# Minibinder mutations against monooxygenase AacuO

The target is monooxygenase AacuO from Aspergillus aculeatus.

Target sequence: MTAPASTQAATLKRFISAWEKWDAQEWISTFSDDFQQVTLPHSLSVPVRTRKEVEIVLPALVATVKSYQLQIHHVIHDPDNNKAVVYAASTGKLPWGDWNLEYAAFLTFTDDGGKVARLEEMLDTAFLQDFGPKFGKYLEENGGPVAVAAGGKQDLRSEA

Starting binder: GELDKLRAKMVQEVLKVEKKLYKAAIKEVRKVQKKYGAETPLGRKLAFQTFEFLLDIVVRILQALLRAVEREIERLRQ

Folding the sequences together gives this model.
């Protein structure tokens, strides 16, 4: 059973907007309760992550990558199959170097089209294999992903 | 109040556990890097796979601990 194309398009727009804003909580709000994140290619042997695991890891990643900029090359929406693909690249700054990553992000919508149920990301394997252990070292030096996510909420908006 | 202070204290204990778990995980990654060469293709692949596998375990443990904190606070509220 498939949702109306317009409902899926609205969800896709929210997903992309949160991604462009680099806002972990807003991005997670587009995921279903049974959300799964898959890292491709399969040869990387990355375990599928549940929504609950993403709730810990994604805020830590967002806190680590500064000056994030997303460039979307193509968006393809296949509403009859509850699917979309976003081909994009992003840049940013890491404590140890540059973030520079290219993606094909395959989305599967929920049956009602109101959420993303599955995200399968085909990634630059050379970048990811270098990034992963360095991110791990950074997390260890800074108390782990929960601690890094909390520290990343430092007041960047010096509010009156 | 008192429940908010207790939750904060319990979360601090979870953060201490997180730090220890991550130290242990990274130590294993470093062992792989030393054994296979950190900059060789095999060493980079195995270090990455070791990190991702251990990250999954650490994250599952942290989620269980945080869920336990919330259950205990809810129990005391009743």
């Amino acid at each position: 059973m498939t949702a109306p194309a317009s409902t899926q398009a609205a969800t896709l727009k929210r997903f992309i907007s949160a991604w462009e804003k680099w806002d972990a909580q807003e991005w997670i709000s587009t995921f279903s309760d049974d959300f799964q994140q898959v890292t491709l290619p399969h040869s990387l042997s990355v375990p599928v992550r549940t929504r609950k695991e993403v709730e810990i890891v994604l805020p830590a990643l967002v806190a680590t990558v500064k000056s994030y900029q997303l460039q979307i090359h193509h968006v393809i929406h296949d509403p009859d199959n509850n699917k979309a693909v976003v081909y994009a690249a992003s840049t940013g700054k890491l404590p140890w170097g540059d973030w520079n990553l290219e993606y094909a992000a395959f989305l599967t919508f929920t049956d009602d089209g109101g959420k993303v149920a599955r995200l399968e990301e085909m990634l630059d394997t050379a970048f990811l294999q270098d990034f992963g252990p360095k991110f791990g070292k950074y997390l260890e030096e800074n108390g782990g992903p929960v601690a890094v996510a909390a520290g990343g909420k430092q007041d960047l908006r010096s509010e009156a | 109040g008192e429940l908010d202070k207790l939750r904060a204290k319990m979360v601090q204990e979870v953060l201490k556990v997180e730090k220890k778990l991550y130290k242990a995980a990274i130590k294993e990654v470093r062992k792989v890097q030393k054994k296979y060469g950190a900059e060789t293709p095999l060493g980079r692949k195995l270090a990455f796979q070791t990190f991702e596998f251990l990250l999954d375990i650490v994250v599952r443990i942290l989620q269980a601990l945080l869920r336990a904190v919330e259950r205990e606070i809810e129990r005391l509220r009743q």

None of these binders has been made or tested, so every structure and binding effect is a prediction.

## Design 1: L55→F

The first mutation, L55→F, puts an aromatic ring on the binder's second helix. The starting design has no reliable placement on the target, so L55 has no contacts to assign.

The binder with L55→F is predicted to be comparable to the start, which remains the working design. Its placement is still uncertain, leaving no structural explanation.

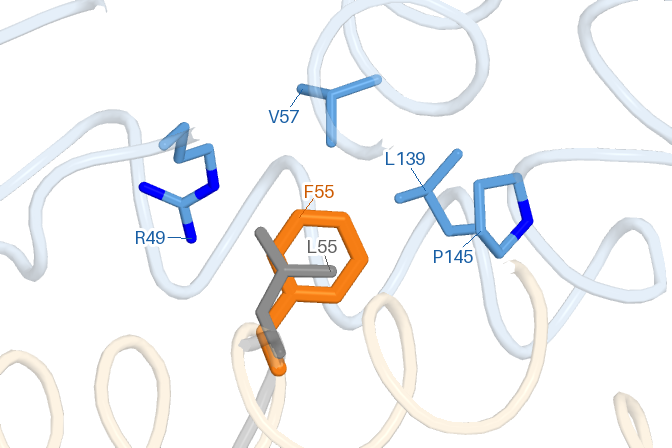
L55→F with target R49, V57, L139 and P145, showing the old side chain in gray, the new one in orange and target residues in blue. Here and below, any dashes link polar atoms that lie close in one sampled model; the text counts only contacts that most of the models share.

## Design 2: K45→N

K45→N replaces a helix 2 lysine, whose partners are likewise unknown, with a short, neutral amide.

Mutated this way, the binder is expected to bind about as strongly as before. It still finds no convincing position, and K45 stays.

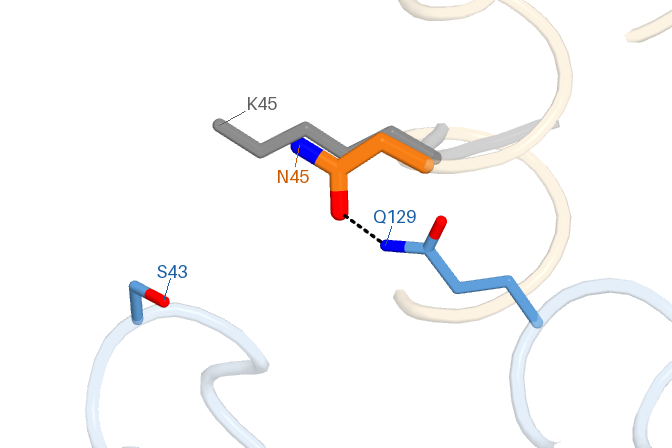
K45→N with target S43 and Q129.

## Design 3: I26→M/R44→K

I26→M/R44→K makes one conservative change on each helix. Neither old residue has contacts we can trust.

This variant gives a large predicted gain in affinity and becomes the working design. The binder now has a defined position, with M26 on helix 1 lying against target G136 and E140 while K44 only grazes target Q129. Flexible methionine may fit that surface better than branched isoleucine, but the two mutations cannot be credited separately.

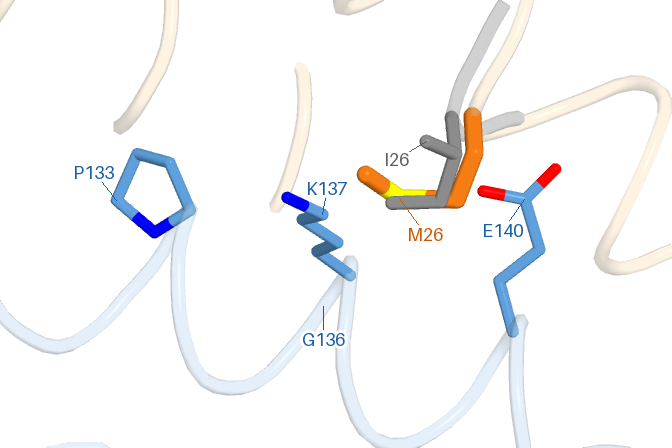
I26→M with target P133, G136, K137 and E140.

## Design 4: Y22→F/K45→R/D56→A

Y22→F/K45→R/D56→A also involves both helices. On helix 1, Y22 rests on target G136, L139, E140 and P145 and hydrogen-bonds to the G136 backbone. On helix 2, K45 touches target Q129, while D56 meets target P47 close to the negative E53.

Once these mutations are in, the binder is predicted to bind far more tightly, and all three carry forward. F22 keeps the same packing partners without the hydrogen bond. R45 retains target Q129 and adds a hydrogen bond to the S43 backbone, and A56 still touches target P47. Binder F48 loses target G132. Relief of charge repulsion and the new hydrogen bond are plausible contributors, though neither is isolated.

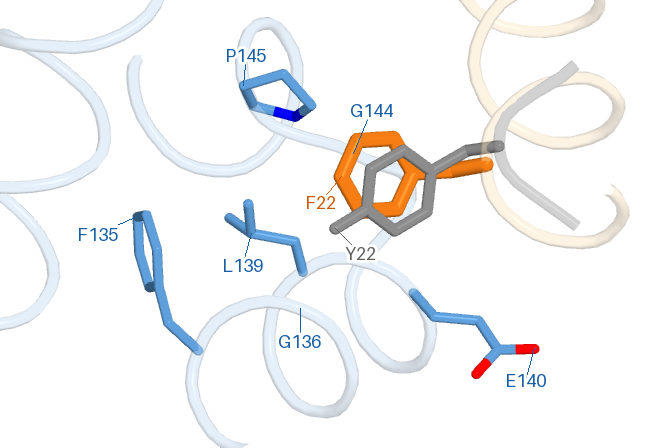
Y22→F with target F135, G136, L139, E140, G144 and P145.

## Design 5: F48→I/Q63→A

F48→I/Q63→A shrinks two helix 2 residues. F48 sits among target L44, V46, L128, Q129 and P133, and Q63 lies against target K52 and I56.

With this pair, the modelled grip is about the same, and the working design stands. I48 contacts target L128, Q129 and G132, while A63 hardly reaches its former partners. Adjustments nearby, including a hydrogen bond from binder Q49 to the target S43 backbone, may offset the lost packing.

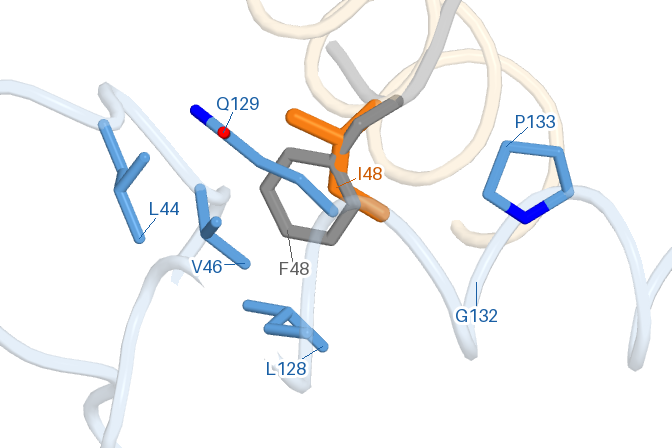
F48→I with target L44, V46, L128, Q129, G132 and P133.

## Design 6: F22→M

F22→M exchanges the helix 1 ring covering target G136, L139, E140 and P145 for a flexible hydrophobic chain.

In this variant the predicted interaction is slightly strengthened, and M22 joins the working design. It touches only target L139 and P145, while binder L62 now also reaches P145. The slimmer side chain may let both helices settle around that proline.

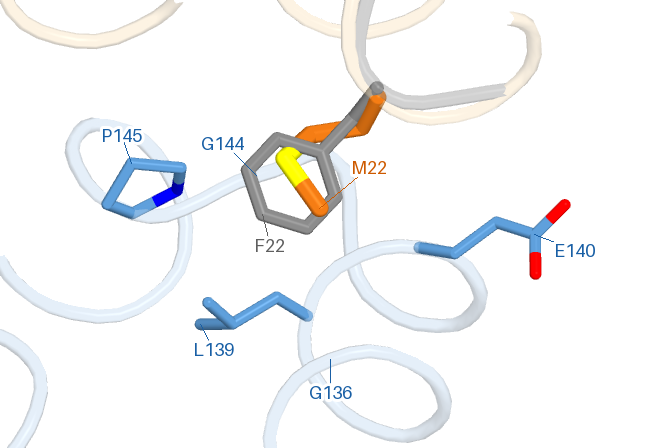
F22→M with target G136, L139, E140, G144 and P145.

## Design 7: E18→K

E18→K reverses a charge on helix 1. E18 lies along target G143, G144, P145 and V146 and hydrogen-bonds to the backbone of V146 and A147.

The binder with E18→K is predicted to be far weaker than the working design, so E18 stays. Lysine trades both hydrogen bonds for one to the target G143 backbone. Binder L15, M22 and R45 also lose their respective contacts with target A147, P145 and S43, though M22 and M26 gain others. The carboxylate probably caps exposed backbone NH groups at the start of a target helix, which lysine cannot do.

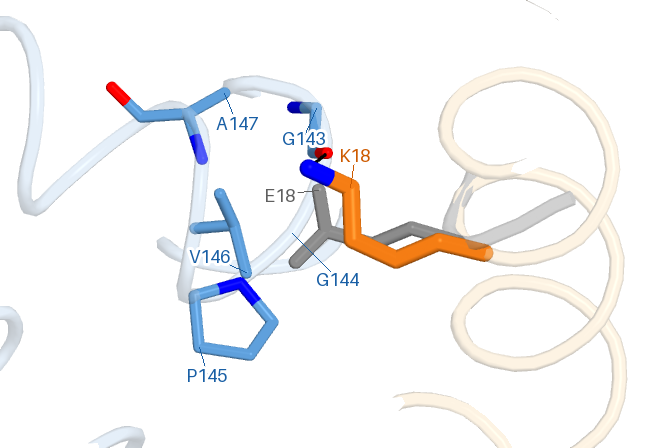
E18→K with target G143, G144, P145, V146 and A147.

## Design 8: R60→K

R60→K alters the helix 2 residue that forms a salt bridge with target E53.

If the binder takes this mutation, it is expected to bind about as strongly, and R60 is retained. Lysine keeps the bridge and also packs against target E53, suggesting that either positive side chain serves.

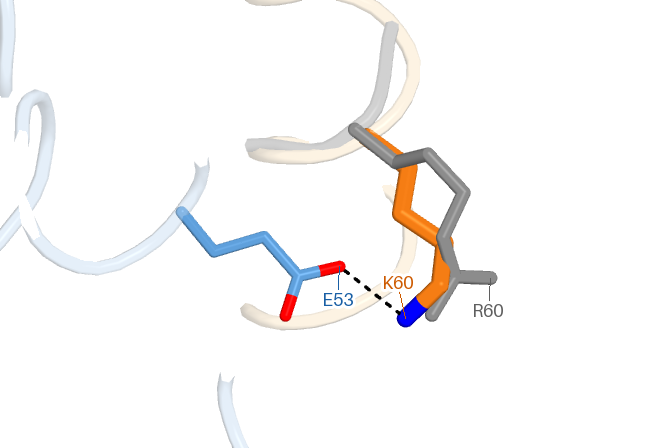
R60→K with target E53.

## Design 9: R67→D

R67→D reverses a charge farther along helix 2, where R67 sits near the similarly positive target K52.

Predicted affinity comes out roughly level, and the mutation is not kept. D67 forms a salt bridge with target K52, and binder D4 and K5 reach target S158, but binder R45 loses its hydrogen bond to target S43. These changes may cancel, or the bridge may barely repay the cost of displacing water.

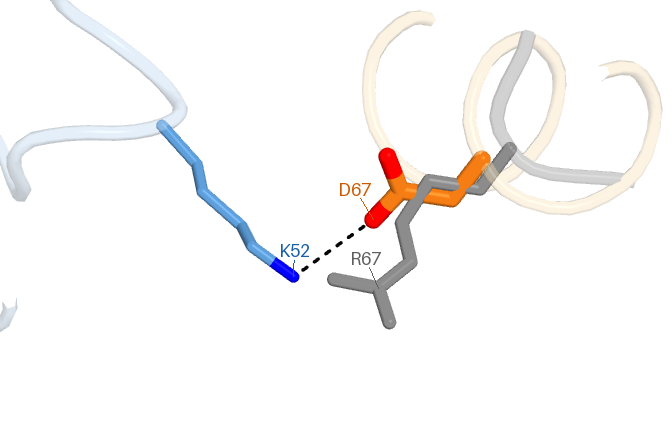
R67→D with target K52.

## Design 10: R45→V/A47→L/F51→Y

R45→V/A47→L/F51→Y changes the early part of helix 2. R45 hydrogen-bonds to target S43 and, through its own backbone, to Q129. A47 just brushes target P133, and F51 rests on target G132, F135 and G136.

Once these changes are made, the binder is predicted to bind much as before, leaving the working design unchanged. V45 loses both hydrogen bonds, but L47 packs against target P133. Y51 bonds to the target G132 backbone and trades F135 for P133, while binder Q49 picks up the target S43 backbone. Gains and losses plausibly balance.

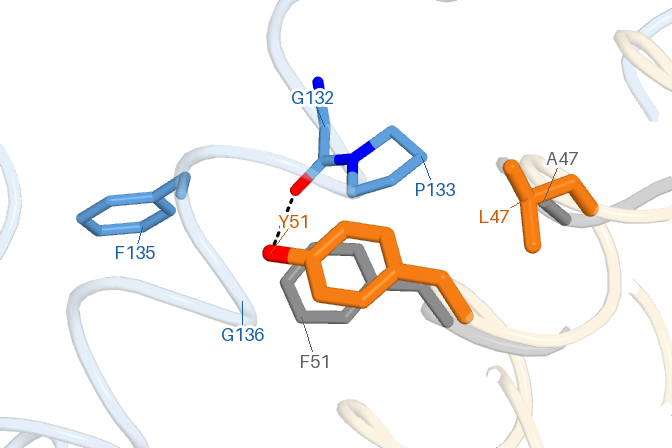
F51→Y and A47→L with target G132, P133, F135 and G136.

## Design 11: E18→T/Q49→I/E52→M

E18→T/Q49→I/E52→M replaces three polar residues. E18 holds the target backbone at V146 and A147. On helix 2, Q49 touches target L44 and bonds to its backbone, while E52 lies on target V46 and pairs with target R49.

With these mutations, the computed grip is far worse, and none is kept. T18 only skims target G144 and P145, I49 shifts to target S45, and M52 keeps target V46 without the salt bridge. Threonine looks too short to replace glutamate, although the other lost polar contacts may contribute.

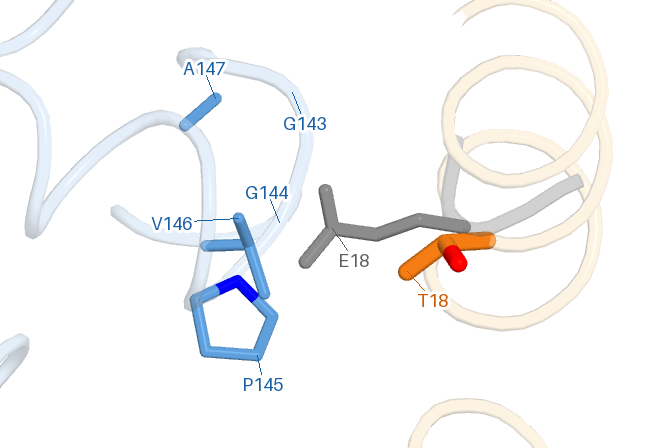
E18→T with target G143, G144, P145, V146 and A147.

## Design 12: E18→I/E52→Y/V59→L

E18→I/E52→Y/V59→L replaces the glutamates that engage target V146, A147 and R49. It also enlarges V59, which sits on helix 2 against target E53, I56 and V57.

In this variant the predicted interaction is greatly weakened, so the working design stays. I18 scarcely reaches target P145, Y52 contacts target V46 and G132 with no salt bridge, and L59 keeps the valine's partners. Loss of the E18 hydrogen bonds is again the likeliest cause, though it is not isolated here.

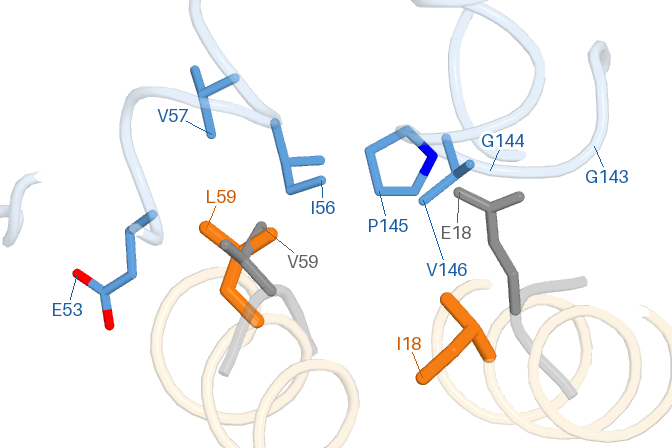
V59→L and E18→I with target E53, I56, V57, G143, G144, P145 and V146.

## Design 13: E52→M/Q63→A/R67→D

E52→M/Q63→A/R67→D combines three earlier helix 2 mutations. E52 engages target V46 and R49, Q63 touches target K52 and I56, and R67 sits near that same lysine.

This binder is predicted to be comparable to the working design and does not replace it. M52 keeps only the packing on target V46, while A63 and D67 make glancing contacts. The bridge to target R49 therefore looks dispensable, which points further toward binder position 18 in designs 11 and 12.

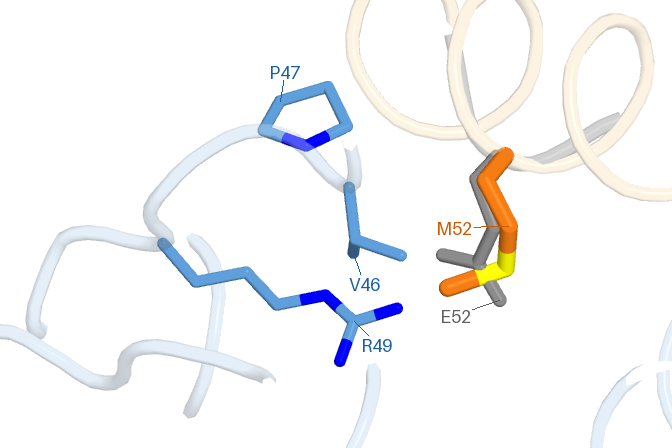
E52→M with target V46, P47 and R49.

## Design 14: L62→V/Q63→R/R67→D

L62→V/Q63→R/R67→D alters the later turns of helix 2. L62 rests on target P145 and V146, Q63 on target K52 and I56, and R67 is close to target K52.

If mutated this way, the binder is expected to bind about equally well, and the changes are set aside. R63 and D67 form salt bridges with target E55 and K52 respectively, and both hydrogen-bond to target S158. V62, however, retains only a light touch on target V146, so lost packing may offset the polar gains.

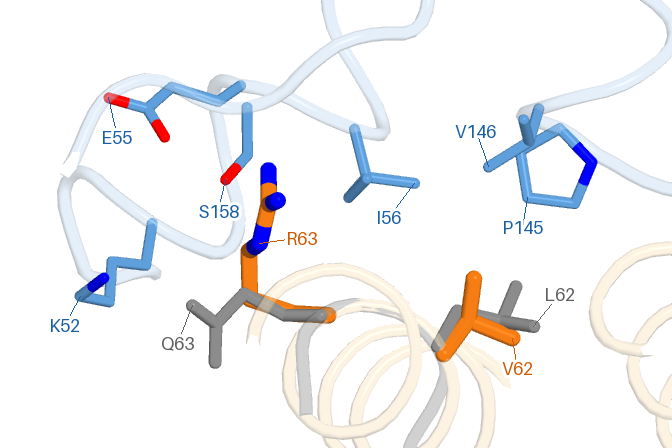
Q63→R and L62→V with target K52, E55, I56, P145, V146 and S158.

## What the predictions favor

The best predicted binder is design 6, which ranks far above the start and carries Y22→M/I26→M/R44→K/K45→R/D56→A.

Final binder: GELDKLRAKMVQEVLKVEKKLMKAAMKEVRKVQKKYGAETPLGKRLAFQTFEFLLAIVVRILQALLRAVEREIERLRQ

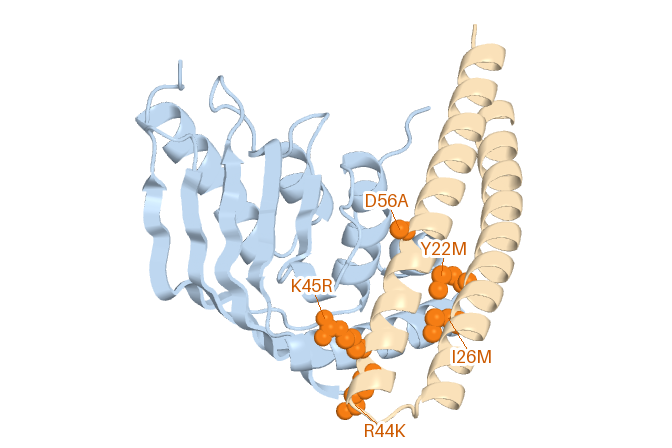
The final complex, with the target in pale blue, the binder in pale orange and side chains that differ from the start as orange spheres.

On binder helix 1, the predictions most clearly favor glutamate at 18, accepting hydrogen bonds from the target backbone at V146 and A147. Methionine at 22 is slightly preferred to phenylalanine against target L139 and P145. Methionine at 26 appears to suit target G136 and E140, although its support comes jointly with binder K44.

On helix 2, the best model places hydrophobic F48, F51, V59 and L62 against the target. Arginine at 45 and a small, neutral residue at 56 are favored as part of a combined change, and either arginine or lysine at 60 pairs with target E53. This helix tolerates considerable substitution, and designs with extra salt bridges from 63 or 67 bring no clear predicted benefit.

The models suggest avoiding an acid at binder position 56, beside target E53. Above all, they disfavor replacing binder E18: every design with lysine, threonine or isoleucine there is predicted to bind far more weakly.